# Reshaping a nanobody against the flagellar protein FliL

The target was FliL from Methylomarinum, possibly just one domain of it: MLLLIIAGGVAVFFIKDKSVLKGDGSEALGQQAHADENAEATAQEFIYYELEQPLRVNFPKGSSANLIEIRVAFLVDHEEAEEALEKHEPMIINNLLMTISAAGADKLKLTEGKNELRAKILEETGKVMKKMTGKNAVKEIFFTAFVMQ

The starting binder was a 124-residue nanobody: QVQLVESGGGSVQAGGSLRLSCAASGSLSSMSALAWFRQAPGKGREGVAVIFMKELYADAVKGRFTISQDNAKNTLYLQMNSLKPEDTAMYYCAAIENPRRGRNIMSSSSYDYWGQGTQVTVSS

The predicted pose of the binder on its target:
Amino acid sequence: MLLLIIAGGVAVFFIKDKSVLKGDGSEALGQQAHADENAEATAQEFIYYELEQPLRVNFPKGSSANLIEIRVAFLVDHEEAEEALEKHEPMIINNLLMTISAAGADKLKLTEGKNELRAKILEETGKVMKKMTGKNAVKEIFFTAFVMQ
Amino acid sequence: QVQLVESGGGSVQAGGSLRLSCAASGSLSSMSALAWFRQAPGKGREGVAVIFMKELYADAVKGRFTISQDNAKNTLYLQMNSLKPEDTAMYYCAAIENPRRGRNIMSSSSYDYWGQGTQVTVSS
């Protein structure tokens, strides 16, 4: 299991734990920093990323609430995933607004509806991350604010 | 503004259990993240368990350790079961009011309030 690593070694640090395997000969050069003596106890990463803007949705007249405001934060498992979230945040926000609107006020007042929304947001954001970066790195989703009026 | 004091460390044989406590002088409920870190000799501090909206654990301790909070006692706990020699370390309680965007909440640099630590030694 070695490998590799090295170099512009920042990227190498992100994956050296289990798949420091080799796949590509181009990684063989260079900077075989010996962080690998510590690699079997690689620190777990939960990188915090809160969307810059709250998600606000108005509901149709007659709904059990007029407005919802949700702040969403993610935990991702490496720095490139956090960077991808930042880069694609406008598209992620737009998709989440449509998802919240489709869920509807009545459901979102219930704990089960909030859990379903959290799961849907995790799924949709994971799909975007997989499409943009090749893998789904989203570990957790939190609502850091959830207000219905 | 919060002072943290750990207790409950000690020596135990492998397979044993310990429960660490972290008493706070200010309100723990005002903190959005509460954590236990550990530092083995010659190593940096590493995150062990965090309460941030839910309980999060390092892979090395999942299933063996449980973090919990008792707001009535203003105390954070770490229940450690099935202890292994590699769990030997100084254990620290830590807290922060709000994590900063882009920071690893398992990284010690993300936390502002720290206790002095309590030693856990696990013999084989």

The site centred on FliL's strands, where Tyr48, Leu75 and Phe142 joined the loop residue Phe46 in a hydrophobic patch. Acidic target residues lay nearby, including Glu52, Glu82, Glu89 and Glu140. The nanobody's CDR2 loop rested on the patch, while its CDR3 loop made backbone hydrogen bonds with FliL's Phe46 and Tyr48.

All structures and effects here were computed, not measured, with each effect judged by comparing predicted interfaces. Each candidate applied one or more swaps to the running best nanobody. Numbering runs sequentially along each chain and follows no antibody scheme.

## 1. p.Asp59Tyr

Asp59, in the binder's CDR2, only grazed FliL's Gln44. Swapping it for tyrosine was predicted to be neutral, so the starting design remained the running best. The ring settled against Gln44, but the pose shifted and binder Lys54 lost contact with target Phe142. The gain and loss may have cancelled.

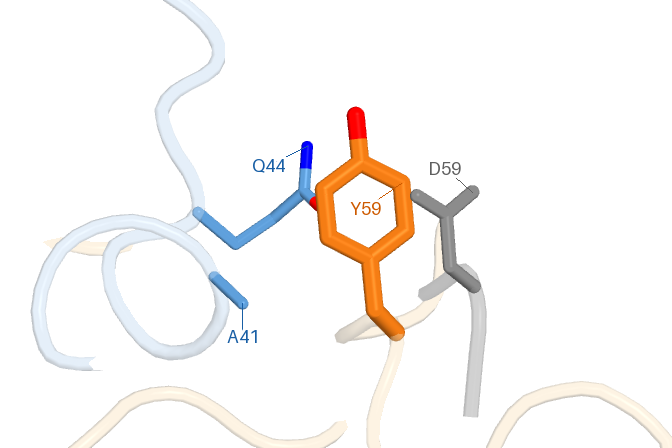
The p.Asp59Tyr swap, with the old side chain gray, the new one orange, and target Ala41 and Gln44 blue. In every panel, a dashed line is a polar contact in that particular model; the text follows the consensus of the predictions, so the two can differ.

## 2. p.Phe52Gly, p.Arg101Leu and p.Gly102Asp

Binder Phe52 leaned on FliL's Tyr48, whose backbone bonded to CDR3's Gly102. Binder Arg101 hydrogen-bonded to target Tyr49 and Glu50 and formed salt bridges with Glu52 and Glu89. Together, the swaps were predicted to be strongly deleterious and were dropped. The nanobody could not be placed reliably, perhaps because an aromatic contact and a charged anchor vanished at once.

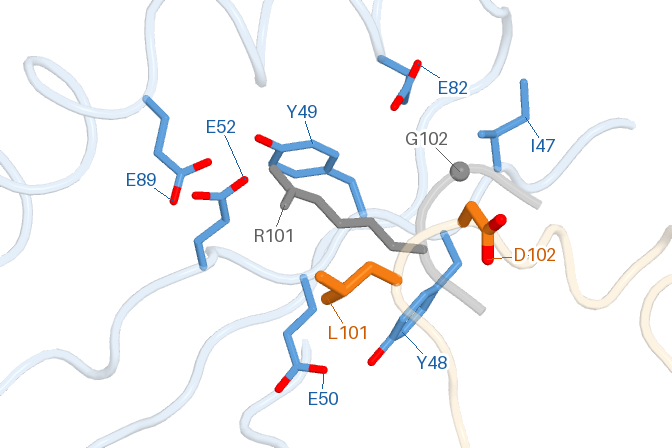
The p.Arg101Leu and p.Gly102Asp swaps, overlaid on the earlier pose near target Tyr48, Glu52 and Glu89.

## 3. p.Asp59Glu, p.Gly102Trp and p.Ile105Ala

Binder Asp59 brushed FliL's Gln44, while Gly102 and Ile105 in CDR3 paired with the target backbone. Ile105 also nestled against target Phe46 and Leu75. The prediction was strongly deleterious, with no dependable binding arrangement, and the running best stood. Alanine may have left a hollow or tryptophan crowded the loop, but their effects could not be separated.

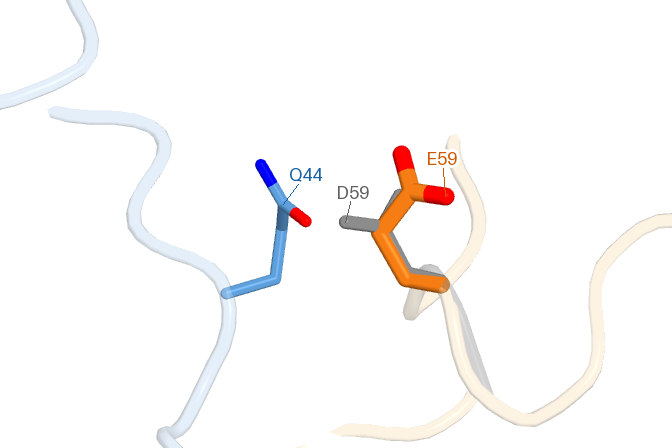
The p.Asp59Glu swap, overlaid on the earlier pose beside target Gln44.

## 4. p.Arg100Pro

CDR3's Arg100 made only glancing contact with FliL's Tyr48. Proline was predicted to be neutral and was not kept. It met Tyr48 just as lightly, suggesting that this side chain contributed little. As the pose shifted, binder Met53 reached target Tyr48 and binder Arg101 lost its salt bridge to target Glu89.

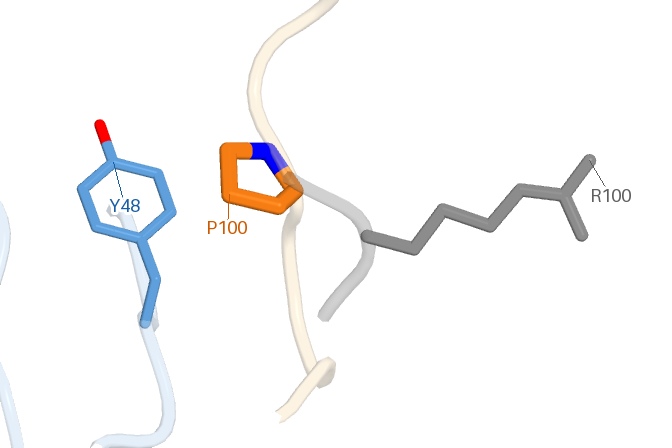
The p.Arg100Pro swap near target Tyr48, with the old binder overlaid on the new pose.

## 5. p.Leu56Ala, p.Arg101Leu and p.Asn104Tyr

Binder Leu56 covered FliL's Phe46 and Leu75, and Arg101 supplied CDR3's salt bridges. Binder Asn104 lay against target Glu45 and Ile47 while bonding to the Phe46 backbone. Replacing all three was predicted to be strongly deleterious, and the candidate was discarded. No trustworthy pose emerged, possibly because hydrophobic and polar contacts were disturbed together.

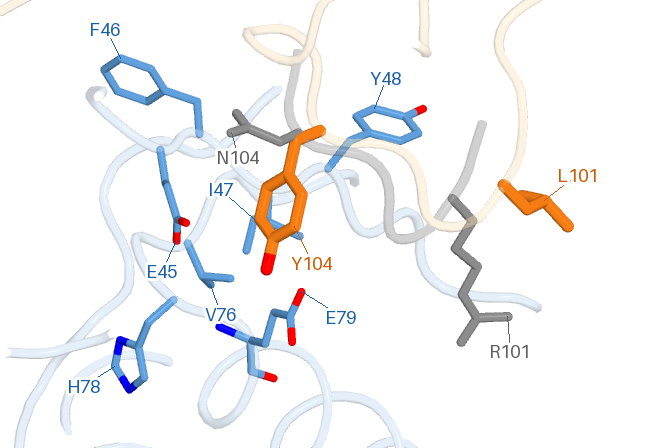
The p.Arg101Leu and p.Asn104Tyr swaps, overlaid on the earlier pose near target Glu45, Phe46, Ile47 and Tyr48.

## 6. p.Gly102Asp

Binder Gly102 met FliL through a backbone hydrogen bond to Tyr48. Aspartate here was predicted to be strongly beneficial, and this candidate became the running best.

The contacts did not readily explain so large a gain, since the new residue lost that bond and sat near the like charge of target Glu82. Elsewhere, binder Arg101 gained a backbone-to-backbone bond with target Glu50, and binder Met106 reached target Glu45, so the loop may have settled better overall.

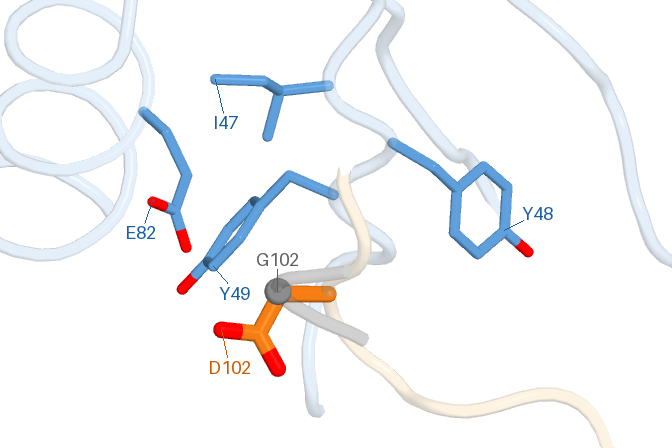
The p.Gly102Asp swap among target Ile47, Tyr48, Tyr49 and Glu82.

## 7. p.Phe52Trp

In the running best, CDR2's Phe52 touched both Tyr48 and Phe142 of FliL. Enlarging it to tryptophan was predicted to be strongly deleterious, so phenylalanine stayed. The binder's placement became uncertain, suggesting that the double ring was too bulky for this part of the patch.

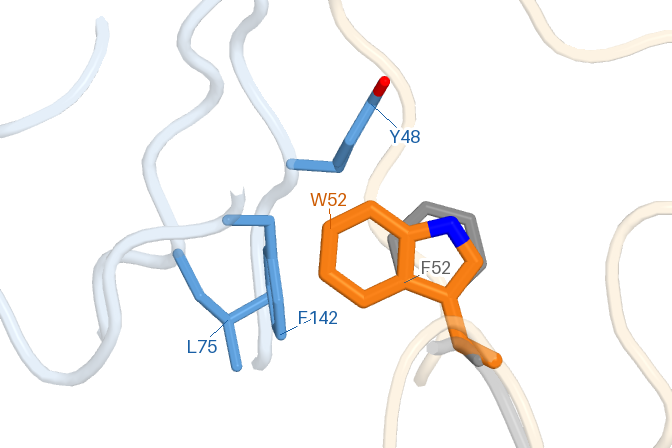
The p.Phe52Trp swap, overlaid on the earlier pose beside target Tyr48, Leu75 and Phe142.

## 8. p.Met53Phe

Next along CDR2, Met53 rested on FliL's Phe142 and Thr144. Phenylalanine came out as deleterious in the prediction and was set aside. It kept both contacts and added target Tyr48 in a shifted pose. Those contacts left the decline unexplained, a reminder that touching more of the target need not help.

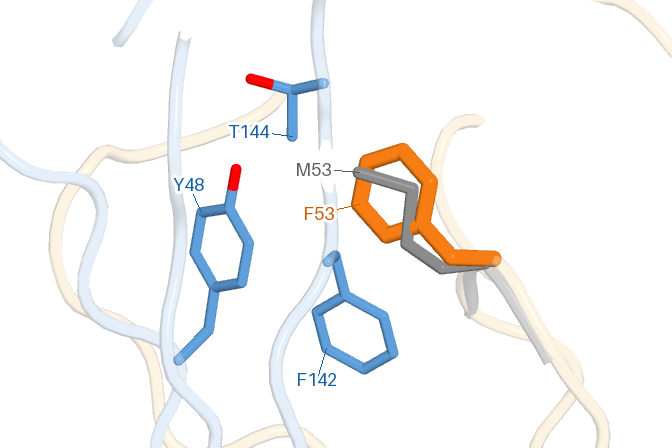
The p.Met53Phe swap near target Tyr48, Phe142 and Thr144, with the old binder overlaid on the new pose.

## 9. p.Phe52Leu, p.Pro99Ile and p.Arg103Tyr

Binder Phe52 sat against FliL's Tyr48 and Phe142. In CDR3, Pro99 had no consistent contact, and Arg103 paired with target Tyr48 through its backbone. The combination was predicted to be beneficial, and all three swaps entered the running best.

Leu52 kept the old contacts and added target Leu75, Ile99 reached target Tyr48, and Tyr103 preserved the backbone bond. In the shifted pose, binder Asp102 also bonded to the Tyr48 backbone, while binder Arg101 lost its backbone pairing with target Glu50 and its packing against Glu52. A closer hydrophobic fit around Tyr48 may have helped, though no single swap could be credited.

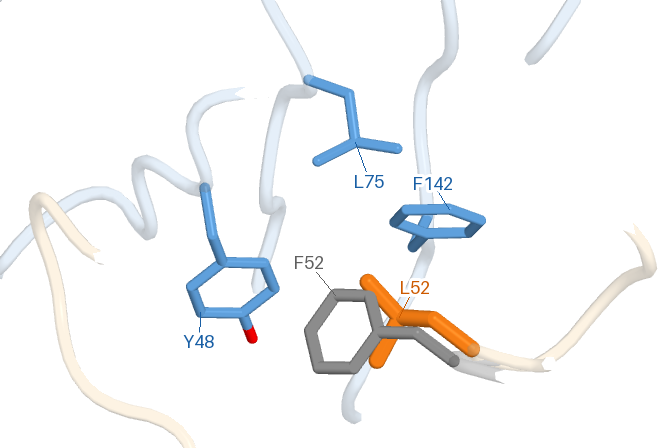
The p.Phe52Leu swap among target Tyr48, Leu75 and Phe142.

## 10. p.Leu56Ile

CDR2's Leu56 now contacted FliL's Phe46, Leu75 and Glu140. Its isomer isoleucine was predicted to be neutral, leaving the running best unchanged. Ile56 lost Glu140 but held both hydrophobic partners, which was probably enough. The pose shifted, bringing binder Asp59 against target Gln44 and taking binder Met106 off target Glu45.

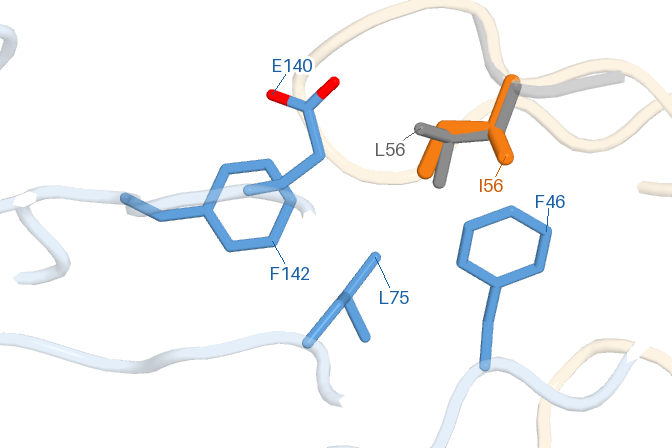
The p.Leu56Ile swap beside target Phe46, Leu75, Glu140 and Phe142.

## 11. p.Asp102Gly, p.Tyr103Arg and p.Met106Gly

Binder Asp102 and Tyr103 both bonded to the backbone of FliL's Tyr48, while binder Met106 spread across target Gln44, Glu45 and Phe46. This set was predicted to be deleterious and went no further. Both backbone bonds survived a shift in pose, but Gly106 only skimmed Gln44 and Phe46. Lost methionine packing was a plausible cause, although the two reversions could have contributed.

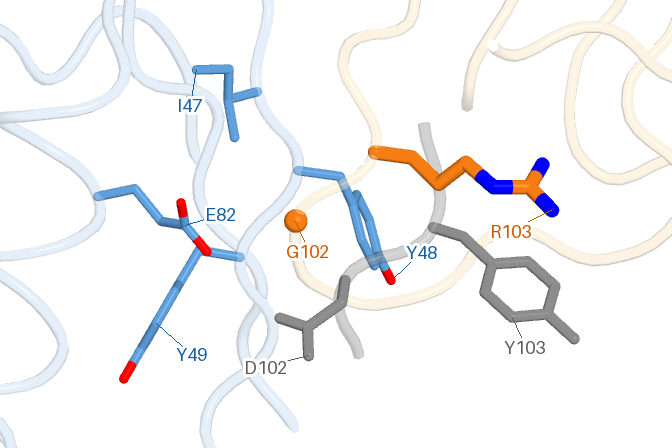
The p.Asp102Gly and p.Tyr103Arg swaps near target Ile47, Tyr48, Tyr49 and Glu82.

## 12. p.Met53Phe, p.Tyr57Ile and p.Asp102Gly

Binder Met53 lay on FliL's Phe142 and Thr144, binder Tyr57 brushed target Gln44 and Phe46, and binder Asp102 sat near target Glu82. Predicted to be beneficial, the three swaps formed the next running best.

Phe53 kept methionine's partners, Ile57 made no lasting contact, and Gly102 retained the backbone bond to target Tyr48. The pose shifted, and binder Asp59 settled against Gln44. Relief of charge repulsion may have helped, yet glycine at 102 and phenylalanine at 53 had each fared worse in earlier single comparisons. Their effects probably depended on the surrounding sequence, or Ile57 outweighed them.

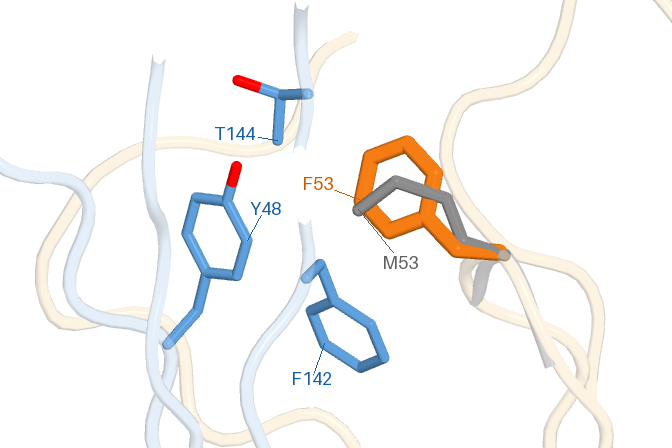
The p.Met53Phe swap beside target Tyr48, Phe142 and Thr144, with the old binder overlaid on the new pose.

## 13. p.Phe53Met, p.Asn104Phe and p.Ile105Gln

Binder Phe53 covered FliL's Phe142 and Thr144. CDR3's Asn104 and Ile105 both bonded to the backbone of target Phe46, with the isoleucine also resting on the hydrophobic patch. The predicted effect was strongly deleterious, and none of the swaps was retained. No reliable complex formed in the model. Phenylalanine lacks asparagine's hydrogen-bonding amide, and glutamine is polar for such an oily surface, so either might have been responsible.

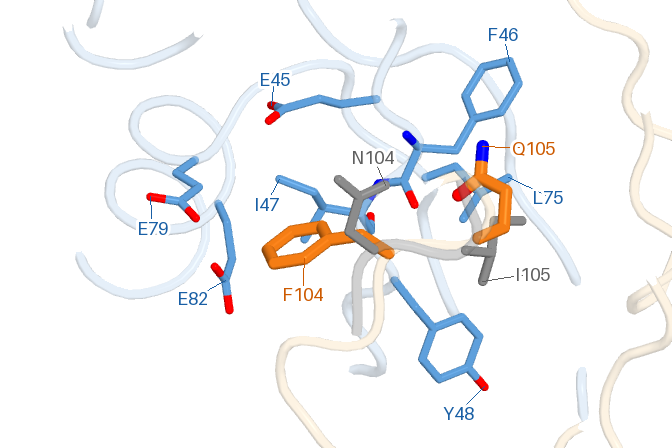
The p.Asn104Phe and p.Ile105Gln swaps, overlaid on the earlier pose near target Glu45, Phe46, Ile47 and Leu75.

## 14. p.Leu52Arg

Binder Leu52 nestled among FliL's Tyr48, Leu75 and Phe142. Arginine was predicted to be strongly deleterious, so leucine remained. The new side chain touched and hydrogen-bonded to Tyr48 but lost the other two partners, while binder Leu56 moved from target Glu140 to Phe46. A hydrogen bond probably could not repay the cost of putting a charge on this nonpolar surface.

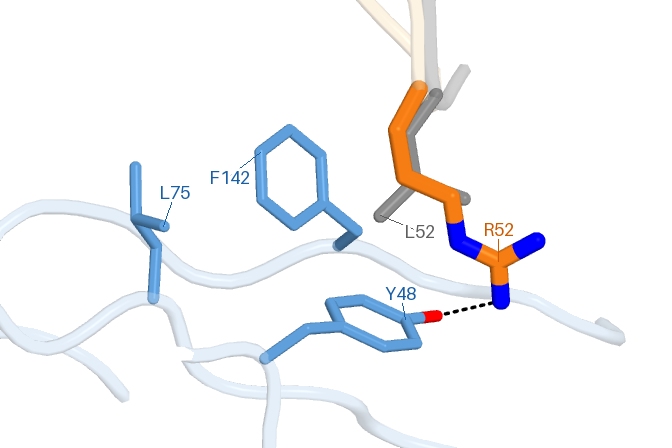
The p.Leu52Arg swap among target Tyr48, Leu75 and Phe142.

## 15. p.Arg101Leu

Binder Arg101 hydrogen-bonded to FliL's Tyr49 and the Glu50 backbone, and formed a salt bridge with Glu89. On its own, leucine was predicted to be deleterious and was not adopted. It lay against Tyr49 and Glu50 in a shifted pose but made none of those polar bonds, suggesting that arginine offered more than bulk at this acidic edge.

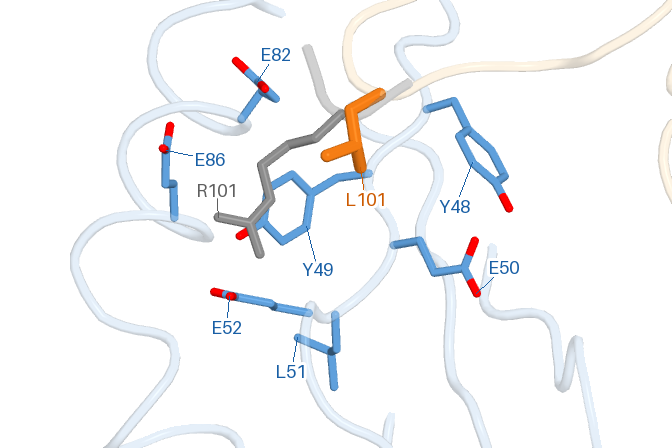
The p.Arg101Leu swap near target Tyr49, Glu50, Glu52 and Glu86.

## 16. p.Phe53Thr

The ring of binder Phe53 rested on FliL's Phe142 and Thr144. A swap to threonine gave a deleterious prediction, and the running best held. Thr53 found no stable partner, and the nanobody took a different pose. The short, polar side chain probably could not reach the surface that methionine and phenylalanine had covered.

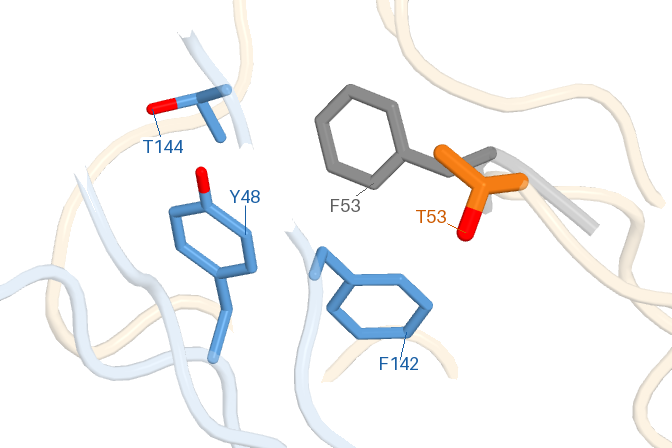
The p.Phe53Thr swap with target Tyr48, Phe142 and Thr144.

## 17. p.Ile105Phe

Binder Ile105 fitted against FliL's Phe46 and Leu75 and bonded to the Phe46 backbone. Phenylalanine was predicted to be strongly deleterious and was rejected. It preserved those contacts and added target Tyr48, but binder Leu52 lost that same tyrosine. Binder Leu56 traded target Glu140 for Phe46, and binder Met106 left target Glu45. The larger ring seemed to gain ground by displacing its neighbours.

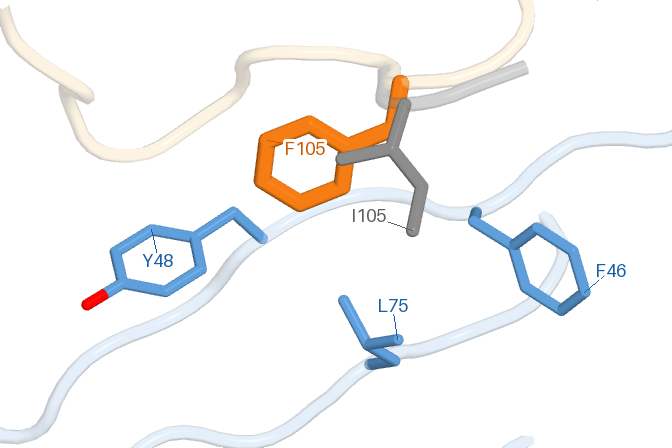
The p.Ile105Phe swap among target Phe46, Tyr48 and Leu75.

## 18. p.Asp112Asn

Asp112, late in CDR3, had no persistent contact with FliL. Removing its charge with asparagine was predicted to be neutral, and the swap was not carried forward. Asn112 likewise stayed off the target, which probably explained the indifference, although binder Asp59 lost its packing against target Gln44.

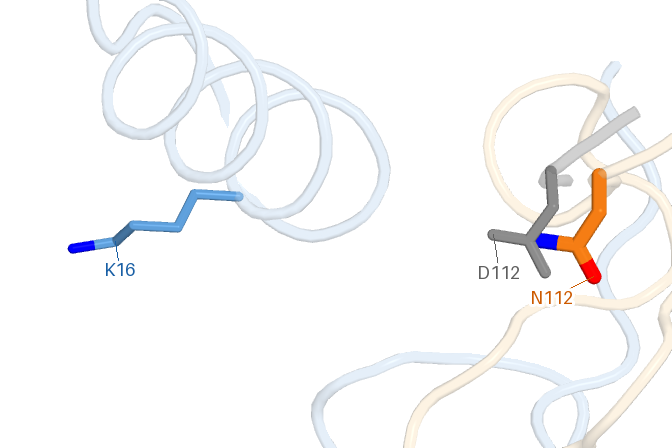
The p.Asp112Asn swap shown with target Lys16.

## The overall best and what FliL wants

Candidate 12 was the overall best, and its accumulated swaps were predicted to be strongly beneficial relative to the start. It carried p.Phe52Leu, p.Met53Phe, p.Tyr57Ile, p.Pro99Ile and p.Arg103Tyr, with position 102 back at glycine, and its interface was modelled with confidence.

Its sequence was: QVQLVESGGGSVQAGGSLRLSCAASGSLSSMSALAWFRQAPGKGREGVAVILFKELIADAVKGRFTISQDNAKNTLYLQMNSLKPEDTAMYYCAAIENIRRGYNIMSSSSYDYWGQGTQVTVSS

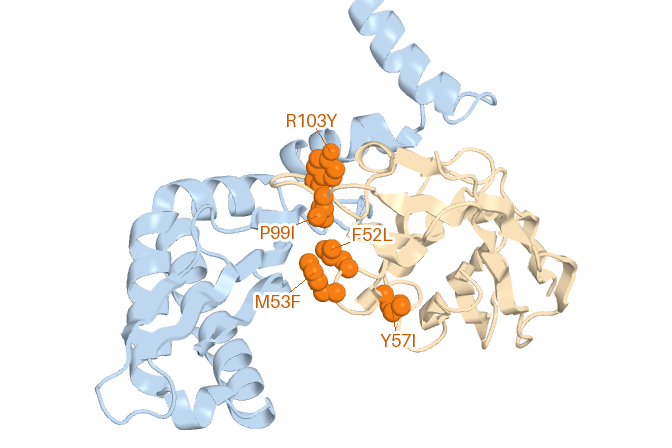
The whole final complex, with FliL pale blue, the nanobody pale orange, and side chains that differ from the start as orange spheres.

The predictions favored medium-sized hydrophobic side chains on FliL's central patch. Binder Leu52 and Ile105 filled that role, supported by Ile99 and by leucine or isoleucine at 56. Binder position 53 appeared to need the reach of methionine or phenylalanine, depending on context, while Met106 covered the target's Gln44 to Phe46 stretch.

Around the patch, the favored design paired binder Arg101 with target Glu89 and binder Lys54 with target Glu140, though the lysine was never varied. Binder residues 102 to 105 hydrogen-bonded along the target backbone, with glycine or aspartate workable at 102 and asparagine retained at 104.

The predictions argued against tryptophan or arginine at binder position 52, threonine at 53, leucine at 101 and phenylalanine at 105. On this surface, they favored side chains that fitted alongside their neighbours over ones that merely touched more of the target.